A minibinder at the helical face of ClpS

The surface covered by the binder on ClpS, the ATP-dependent Clp protease adapter protein of the Rhizobium/Agrobacterium group, consisted mainly of helices, with nonpolar side chains lying among charged ones. The 94-residue binder met it with its second and third helices.

Target sequence: MPQKVIVGQPKVKTRPKLEQPRLYKVILTNDDYTPREFVTIVLKAVFRMSEETGNRVMMTAHRFGSAVVVVCTKDIAETKSTEANDLAKEAGFPLLFTIEPEE

Starting binder sequence: MKKLTPKQKKLRAEMRKDRDKFVKRLEKKLKKYKKKNKGEKGERGGKQLEVMLKLLKEAAEDGIEELDSREDFRKFIKFMEKIFEKMIERLEKQ

Folding the sequences together gives this model.
């Protein structure tokens, strides 16, 4: 089959598509109002953390202002952080999870 | 999507029984909290516990699909129940 040649298009900068998934950090920001019991259950139920890991994450956030909760694909990070943030809003807590690219 | 063996079906049925008892225990604790704690503080605490209970119900349902042993599932719900109880204690001390 013959192919048609298309001429005169504006130049567009394109880059090869990355074949590897980008990883994203889910970050817990410390606050002084959300009870740690609520944070613990969110970490356990939404993020599947053990009791030990959840305590470590909360201590890190308390000491340093924030902590990495998990590193995962963008879709998972967005879904899980949105779930956690919506629960916090429903309960009336300022608890906040954000995401950012790893690297 | 799920291909369940007879053994897996039996395991999930046992976990669902454990989940149902767990949920009933949490609902009873929530009801008791609401009876004991009236006013604005009690209403706020009750709403917070309702949100936690909703979350724990969903987590238990997910755990049934994902855990491979009843013992691990029982440890999971026992941990969640302990944390729910500690939240009640915190709310009552405020």
């Amino acid at each position: 089959m013959p192919q048609k040649v298309i001429v005169g298009q504006p130049k567009v900068k394109t880059r090869p598509k990355l074949e590897q998934p980008r990883l994203y950090k889910v970050i817990l920001t410390n606050d002084d109002y959300t009870p740690r019991e609520f944070v613990t259950i969110v970490l356990k139920a939404v993020f599947r953390m053990s009791e030990e890991t959840g305590n470590r994450v909360m201590m890190t956030a308390h000491r340093f202002g924030s902590a990495v909760v998990v590193v995962c694909t963008k879709d998972i990070a967005e879904t899980k952080s949105t779930e956690a943030n919506d629960l916090a809003k429903e309960a009336g807590f300022p608890l906040l999870f954000t995401i950012e690219p790893e690297e | 999507m799920k291909k369940l063996t007879p053994k897996q079906k039996k395991l999930r049925a046992e976990m669902r029984k454990d989940r149902d008892k767990f949920v009933k225990r949490l609902e009873k604790k929530l009801k008791k909290y609401k009876k004991k704690n009236k006013g604005e503080k009690g209403e706020r605490g009750g709403k917070q516990l309702e949100v936690m209970l909703k979350l724990l119900k969903e987590a238990a349902e997910d755990g049934i699909e994902e855990l491979d042993s009843r013992e691990d599932f029982r440890k999971f719900i026992k941990f969640m129940e302990k944390i729910f109880e500690k939240m009640i204690e915190r709310l009552e001390k405020q």

All structures and verdicts on binding came from computed predictions, not measurements. Each design was compared with the baseline, the best binder up to that point.

With arginine in place of Phe79 and aspartate in place of Ile83, the binder was predicted to bind far better. Both original residues, in the third helix, had lain against a largely polar patch. Arg79 now formed a salt bridge with target Glu51, and Asp83 one with target Lys44, although it also approached Glu51. Charge pairing probably helped, but neither mutation could be credited alone. This design became the baseline.

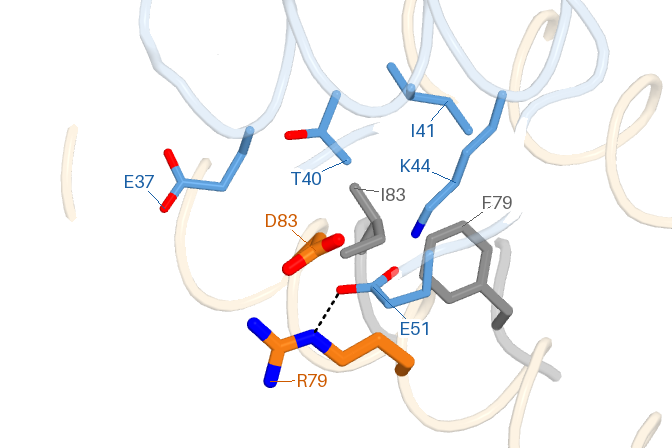
Arginine in place of Phe79 and aspartate in place of Ile83 near target Glu37, Lys44 and Glu51, with old side chains gray, new ones orange and target residues blue. In every panel, a dashed line is a polar contact in that particular model; the text goes by what most predictions agree on, which may be fewer bonds.

Isoleucine in place of Lys54, with tyrosine in place of Arg79, was a predicted loss for binding. Salt bridges to target Glu90 and Glu51 disappeared, a likely cause. Tyr79 still touched Glu51, but Ile54, in the second helix, found no lasting partner.

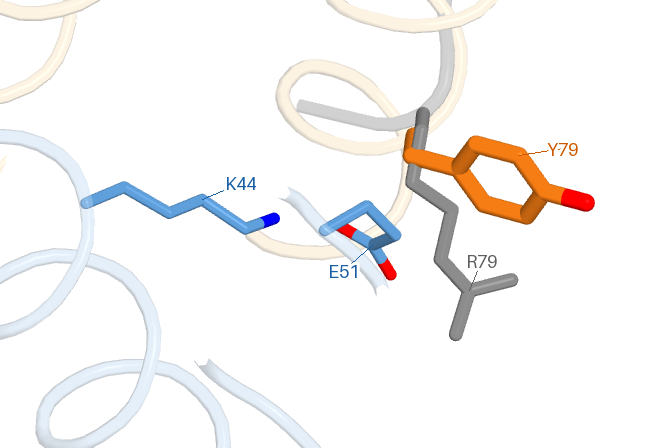
Tyrosine in place of Arg79, beside target Lys44 and Glu51.

Glutamate in place of Met80 hurt modelled binding severely. The methionine had only grazed target Ile41 and Lys44. Glutamate paired with that lysine but lay near target Glu51, and repulsion may have outweighed the new bridge.

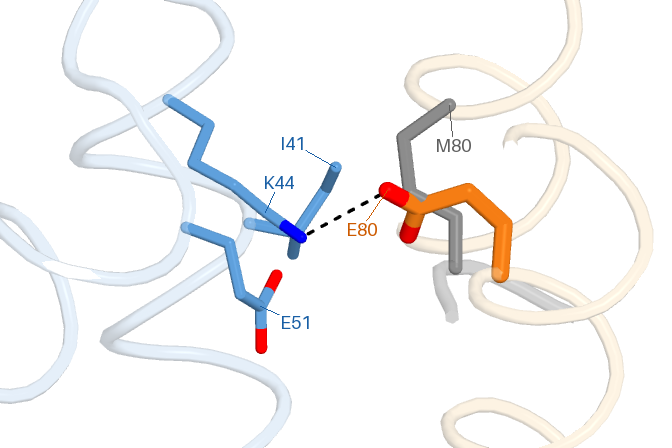
Glutamate in place of Met80, near target Ile41, Lys44 and Glu51.

The design with phenylalanine in place of Val51 and glutamate in place of Asp83 was computed to be a far weaker binder than the baseline. Val51 had nestled among target Phe38, Leu87, Glu90 and Ala91, where a ring might not fit. No reliable pose emerged, leaving the role of either mutation uncertain.

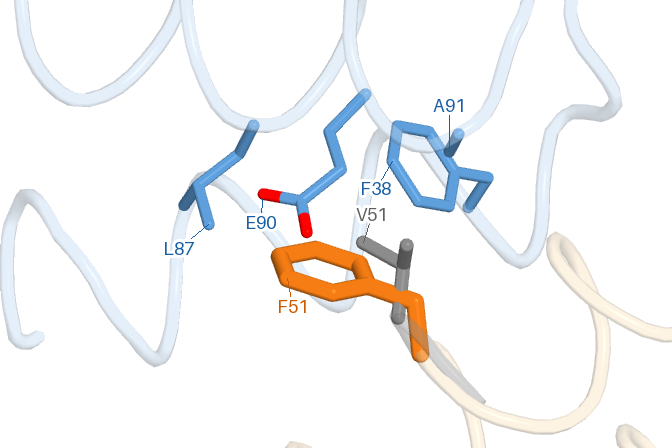
Phenylalanine in place of Val51, with target Phe38, Leu87, Glu90 and Ala91.

With proline in place of Gln48 and tyrosine in place of Val51, predicted binding fell sharply. Gln48 had touched target Phe93 and hydrogen-bonded to the backbone of target Ala91. Proline could have disturbed the helix and tyrosine crowded the valine's site, but the binder could not be placed with confidence.

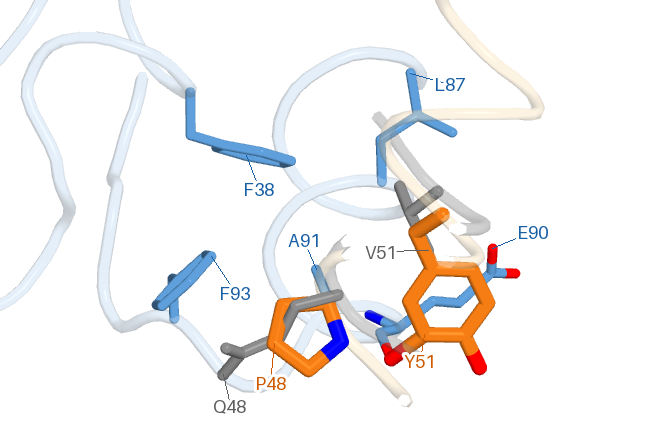
Proline in place of Gln48 and tyrosine in place of Val51, with target Phe38, Ala91 and Phe93.

In the design with tyrosine in place of Val51 and asparagine in place of Met52, modelled recognition was far poorer. Met52 had rested on target Glu37 and Ile41. The binder now sat differently, with Tyr51 at target Lys89 and Asn52 at target Pro94. The repeated losses with a ring at binder position 51 suggested a size limit, though none isolated it. The baseline remained the first design.

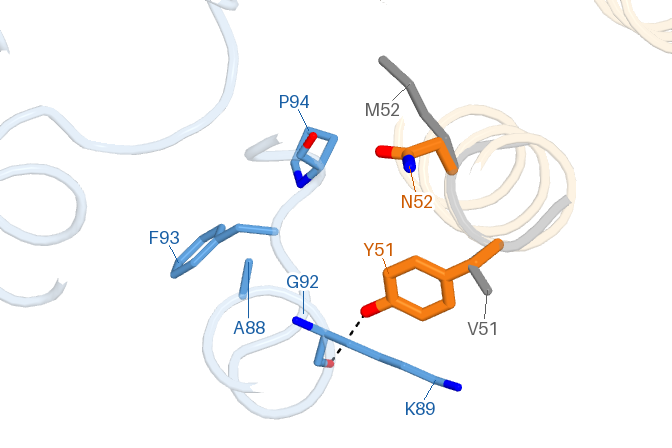
Tyrosine in place of Val51 and asparagine in place of Met52 near target Lys89 and Pro94, with the old binder superimposed on the new pose.

Given methionine in place of Glu58, the binder was expected to bind better. The second-helix glutamate had sat close to target Glu83, whereas methionine rested against target Ala45. Trading repulsion for a nonpolar contact plausibly explained the gain, and the mutation entered the baseline.

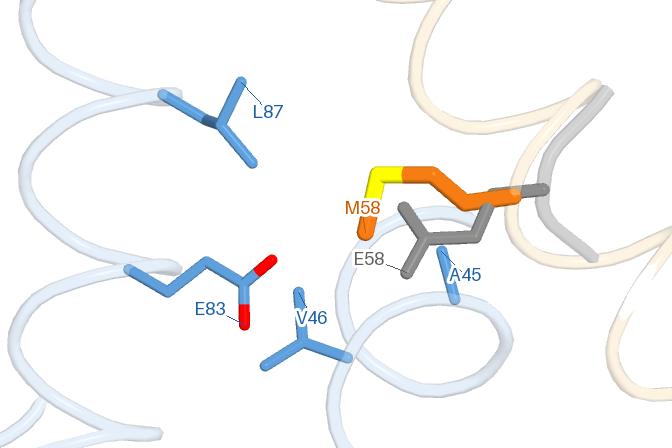
Methionine in place of Glu58, near target Ala45 and Glu83.

Phenylalanine in place of Arg79 was neutral for predicted binding and was not retained. The restored ring touched target Glu51 without a salt bridge. That bridge thus seemed dispensable, pointing toward binder Asp83 in the first design's gain and the removal of binder Lys54 in the second's loss.

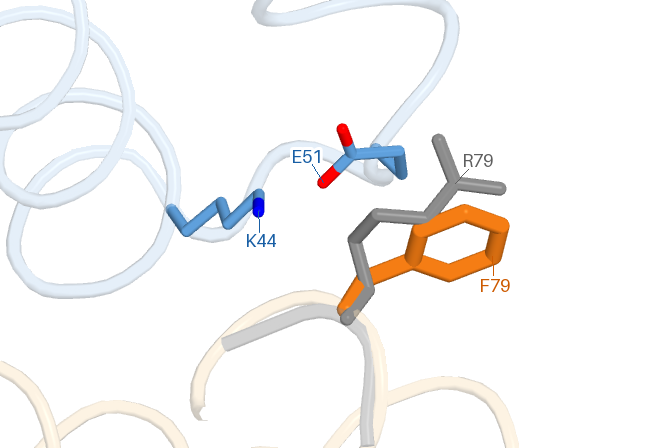
Phenylalanine in place of Arg79, beside target Lys44 and Glu51.

Isoleucine in place of Leu56, evaluated with asparagine in place of Asp62, helped modelled binding. Isoleucine lay against target Ile41, as leucine had. Asn62 exchanged a salt bridge with target Arg48 for hydrogen bonds to that residue and to the backbone of target Lys44 and Ala45. An amide can donate hydrogen bonds where a carboxylate cannot, a possible advantage, although the mutations were not separated. Both joined the baseline.

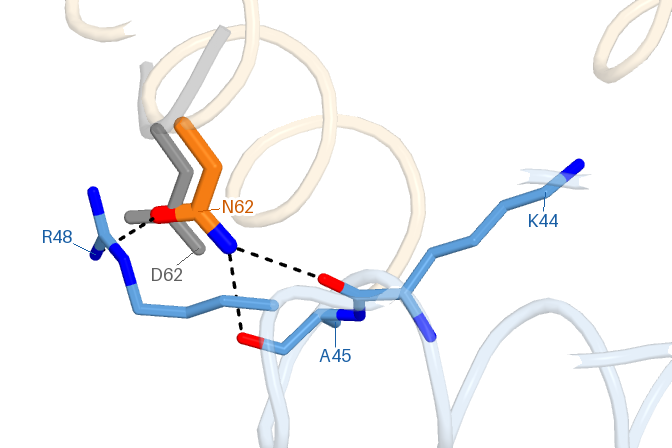
Asparagine in place of Asp62, with target Lys44, Ala45 and Arg48.

The design with tryptophan in place of Ala59 and glutamine in place of Met80 was about level with the baseline in computed binding. Trp59 added contact with target Ile41, and Gln80 hydrogen-bonded to target Lys44. Binder Asn62 and Phe76 lost interactions with that lysine, perhaps cancelling any benefit. Neither mutation was kept.

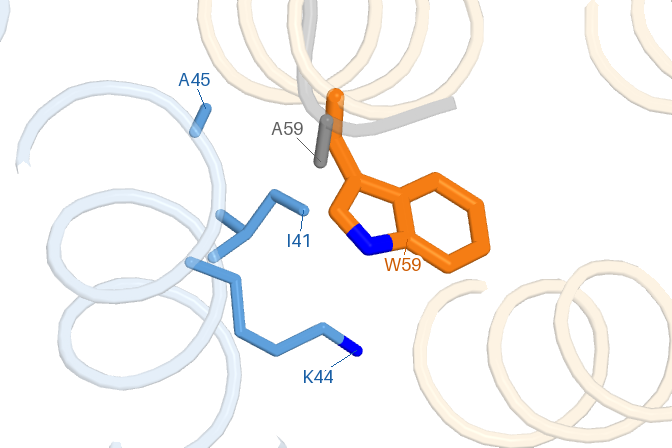
Tryptophan in place of Ala59, near target Ile41, Lys44 and Ala45.

With arginine in place of Met58, predicted binding stayed flat, and methionine remained. Arginine hydrogen-bonded to the backbone of target Ala45 and paired with target Glu83, but approached target Lys80. Attraction and repulsion may have balanced.

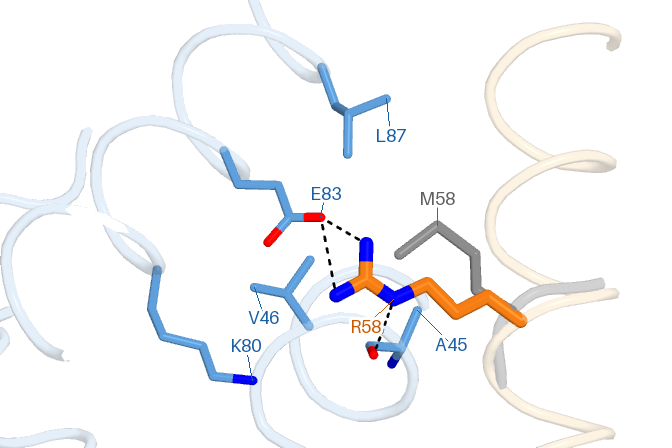
Arginine in place of Met58, among target Ala45, Lys80 and Glu83.

In the design with asparagine in place of Lys47, modelled recognition was intact. A salt bridge to target Glu90 gave way to a hydrogen bond with its backbone, apparently an even exchange. The baseline stood.

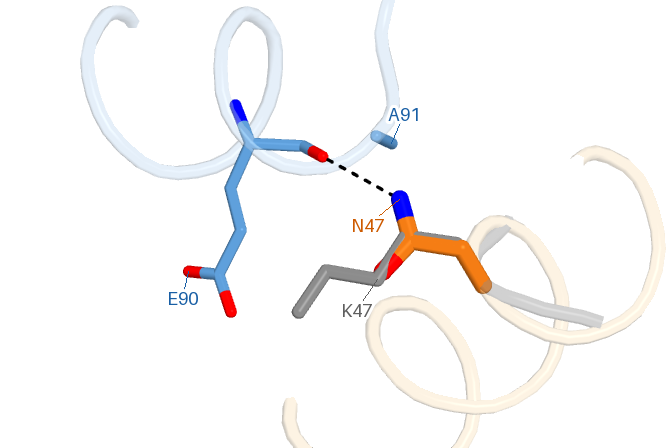
Asparagine in place of Lys47, beside target Glu90 and Ala91.

With methionine in place of Ala59 and tryptophan in place of Arg90, the binder was predicted to bind worse. Met59 reached target Ile41, while Trp90 kept contact with target Pro35 but forfeited the salt bridge to target Glu37. Because bulk at binder position 59 had been tolerated earlier, with similar losses at target Lys44, the missing bridge was the likelier cause.

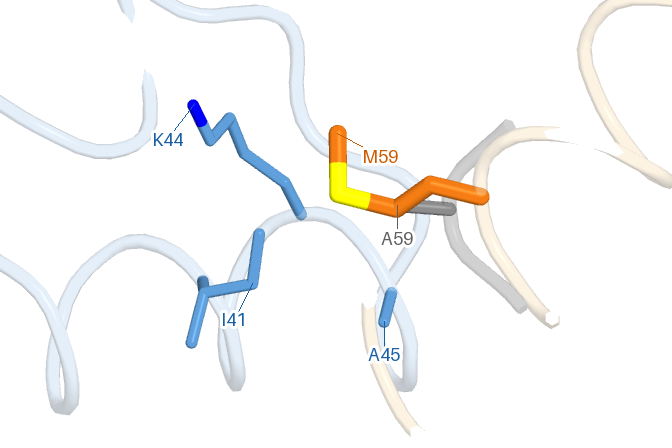
Methionine in place of Ala59, near target Ile41, Lys44 and Ala45.

Leucine in place of Gln48, with phenylalanine in place of Ile56, was neutral for computed binding. Leu48 kept contact with target Phe93 but not Ala91, and Phe56 still met target Ile41. Both sites seemed to accept other nonpolar shapes, and the baseline was unchanged.

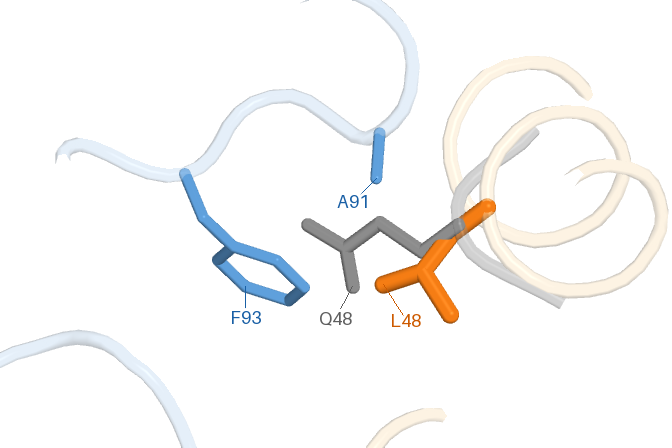
Leucine in place of Gln48, beside target Ala91 and Phe93.

Methionine in place of Gln48, evaluated with asparagine in place of Phe76, neither helped nor hurt predicted binding. Met48 stayed on target Phe93, while Asn76 only brushed target Lys44, against which the ring had rested. That ring contact apparently mattered little. Neither mutation was adopted.

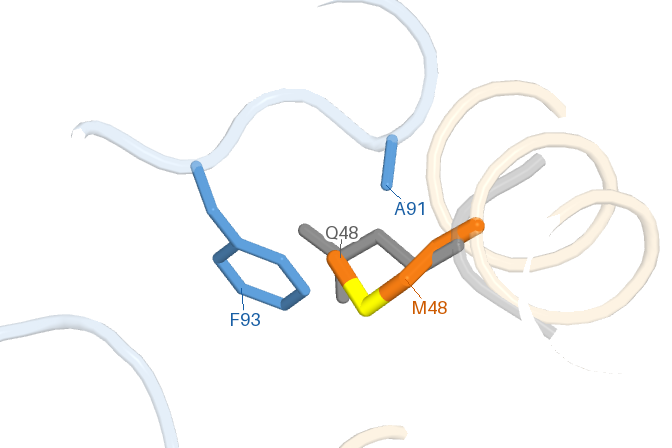
Methionine in place of Gln48, beside target Ala91 and Phe93.

The design with arginine in place of Glu66 and isoleucine in place of Phe76 was about equal to the baseline in modelled binding and was set aside. It lost both a salt bridge to target Arg48 and packing against target Lys44, so the contacts did not readily explain the tie.

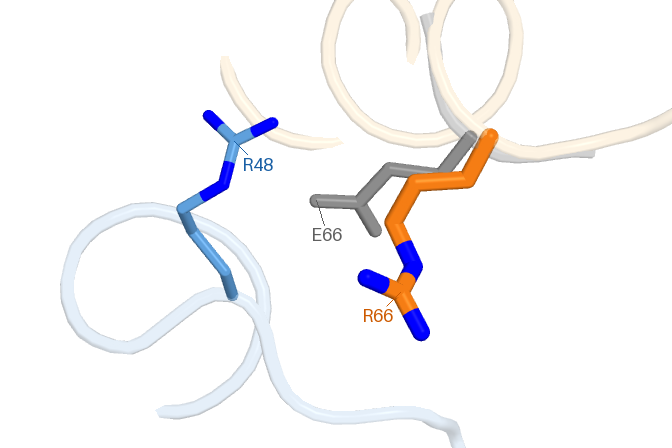
Arginine in place of Glu66, with target Arg48.

The best design overall carried Ile56, Met58, Asn62, Arg79 and Asp83. Its interface was confidently modelled, and it was predicted to bind far better than the starting binder.

Final binder sequence: MKKLTPKQKKLRAEMRKDRDKFVKRLEKKLKKYKKKNKGEKGERGGKQLEVMLKLIKMAAENGIEELDSREDFRKFIKRMEKDFEKMIERLEKQ

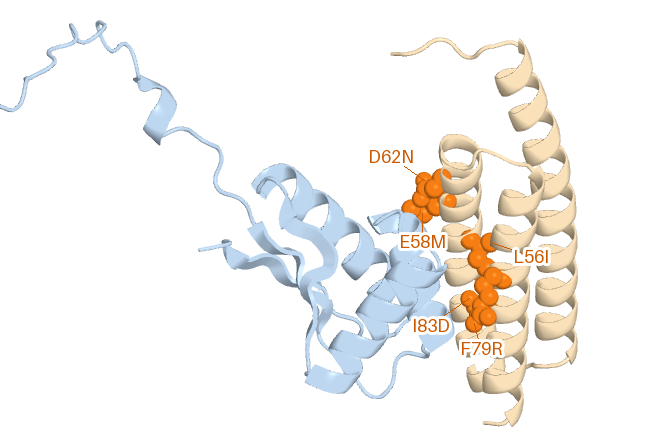
The final complex, with ClpS pale blue, the binder pale orange and side chains that differ from the start as orange spheres.

The predictions favored a nonpolar center, with binder Val51, Met52, Leu55 and Ile56 covering target Phe38, Ile41, Val42 and Leu87. Around it, they favored methionine or arginine over glutamate at binder position 58 and, on the evidence of paired mutations, an amide at 62, aspartate at 83, and positive side chains at 54 and 90 facing target Glu90 and Glu37. Binder positions 47, 48, 56, 59, 66, 76 and 79 tolerated some variation. The predictions argued against glutamate at binder position 80 and, less separably, against aromatic rings at 51, proline at 48 and asparagine at 52.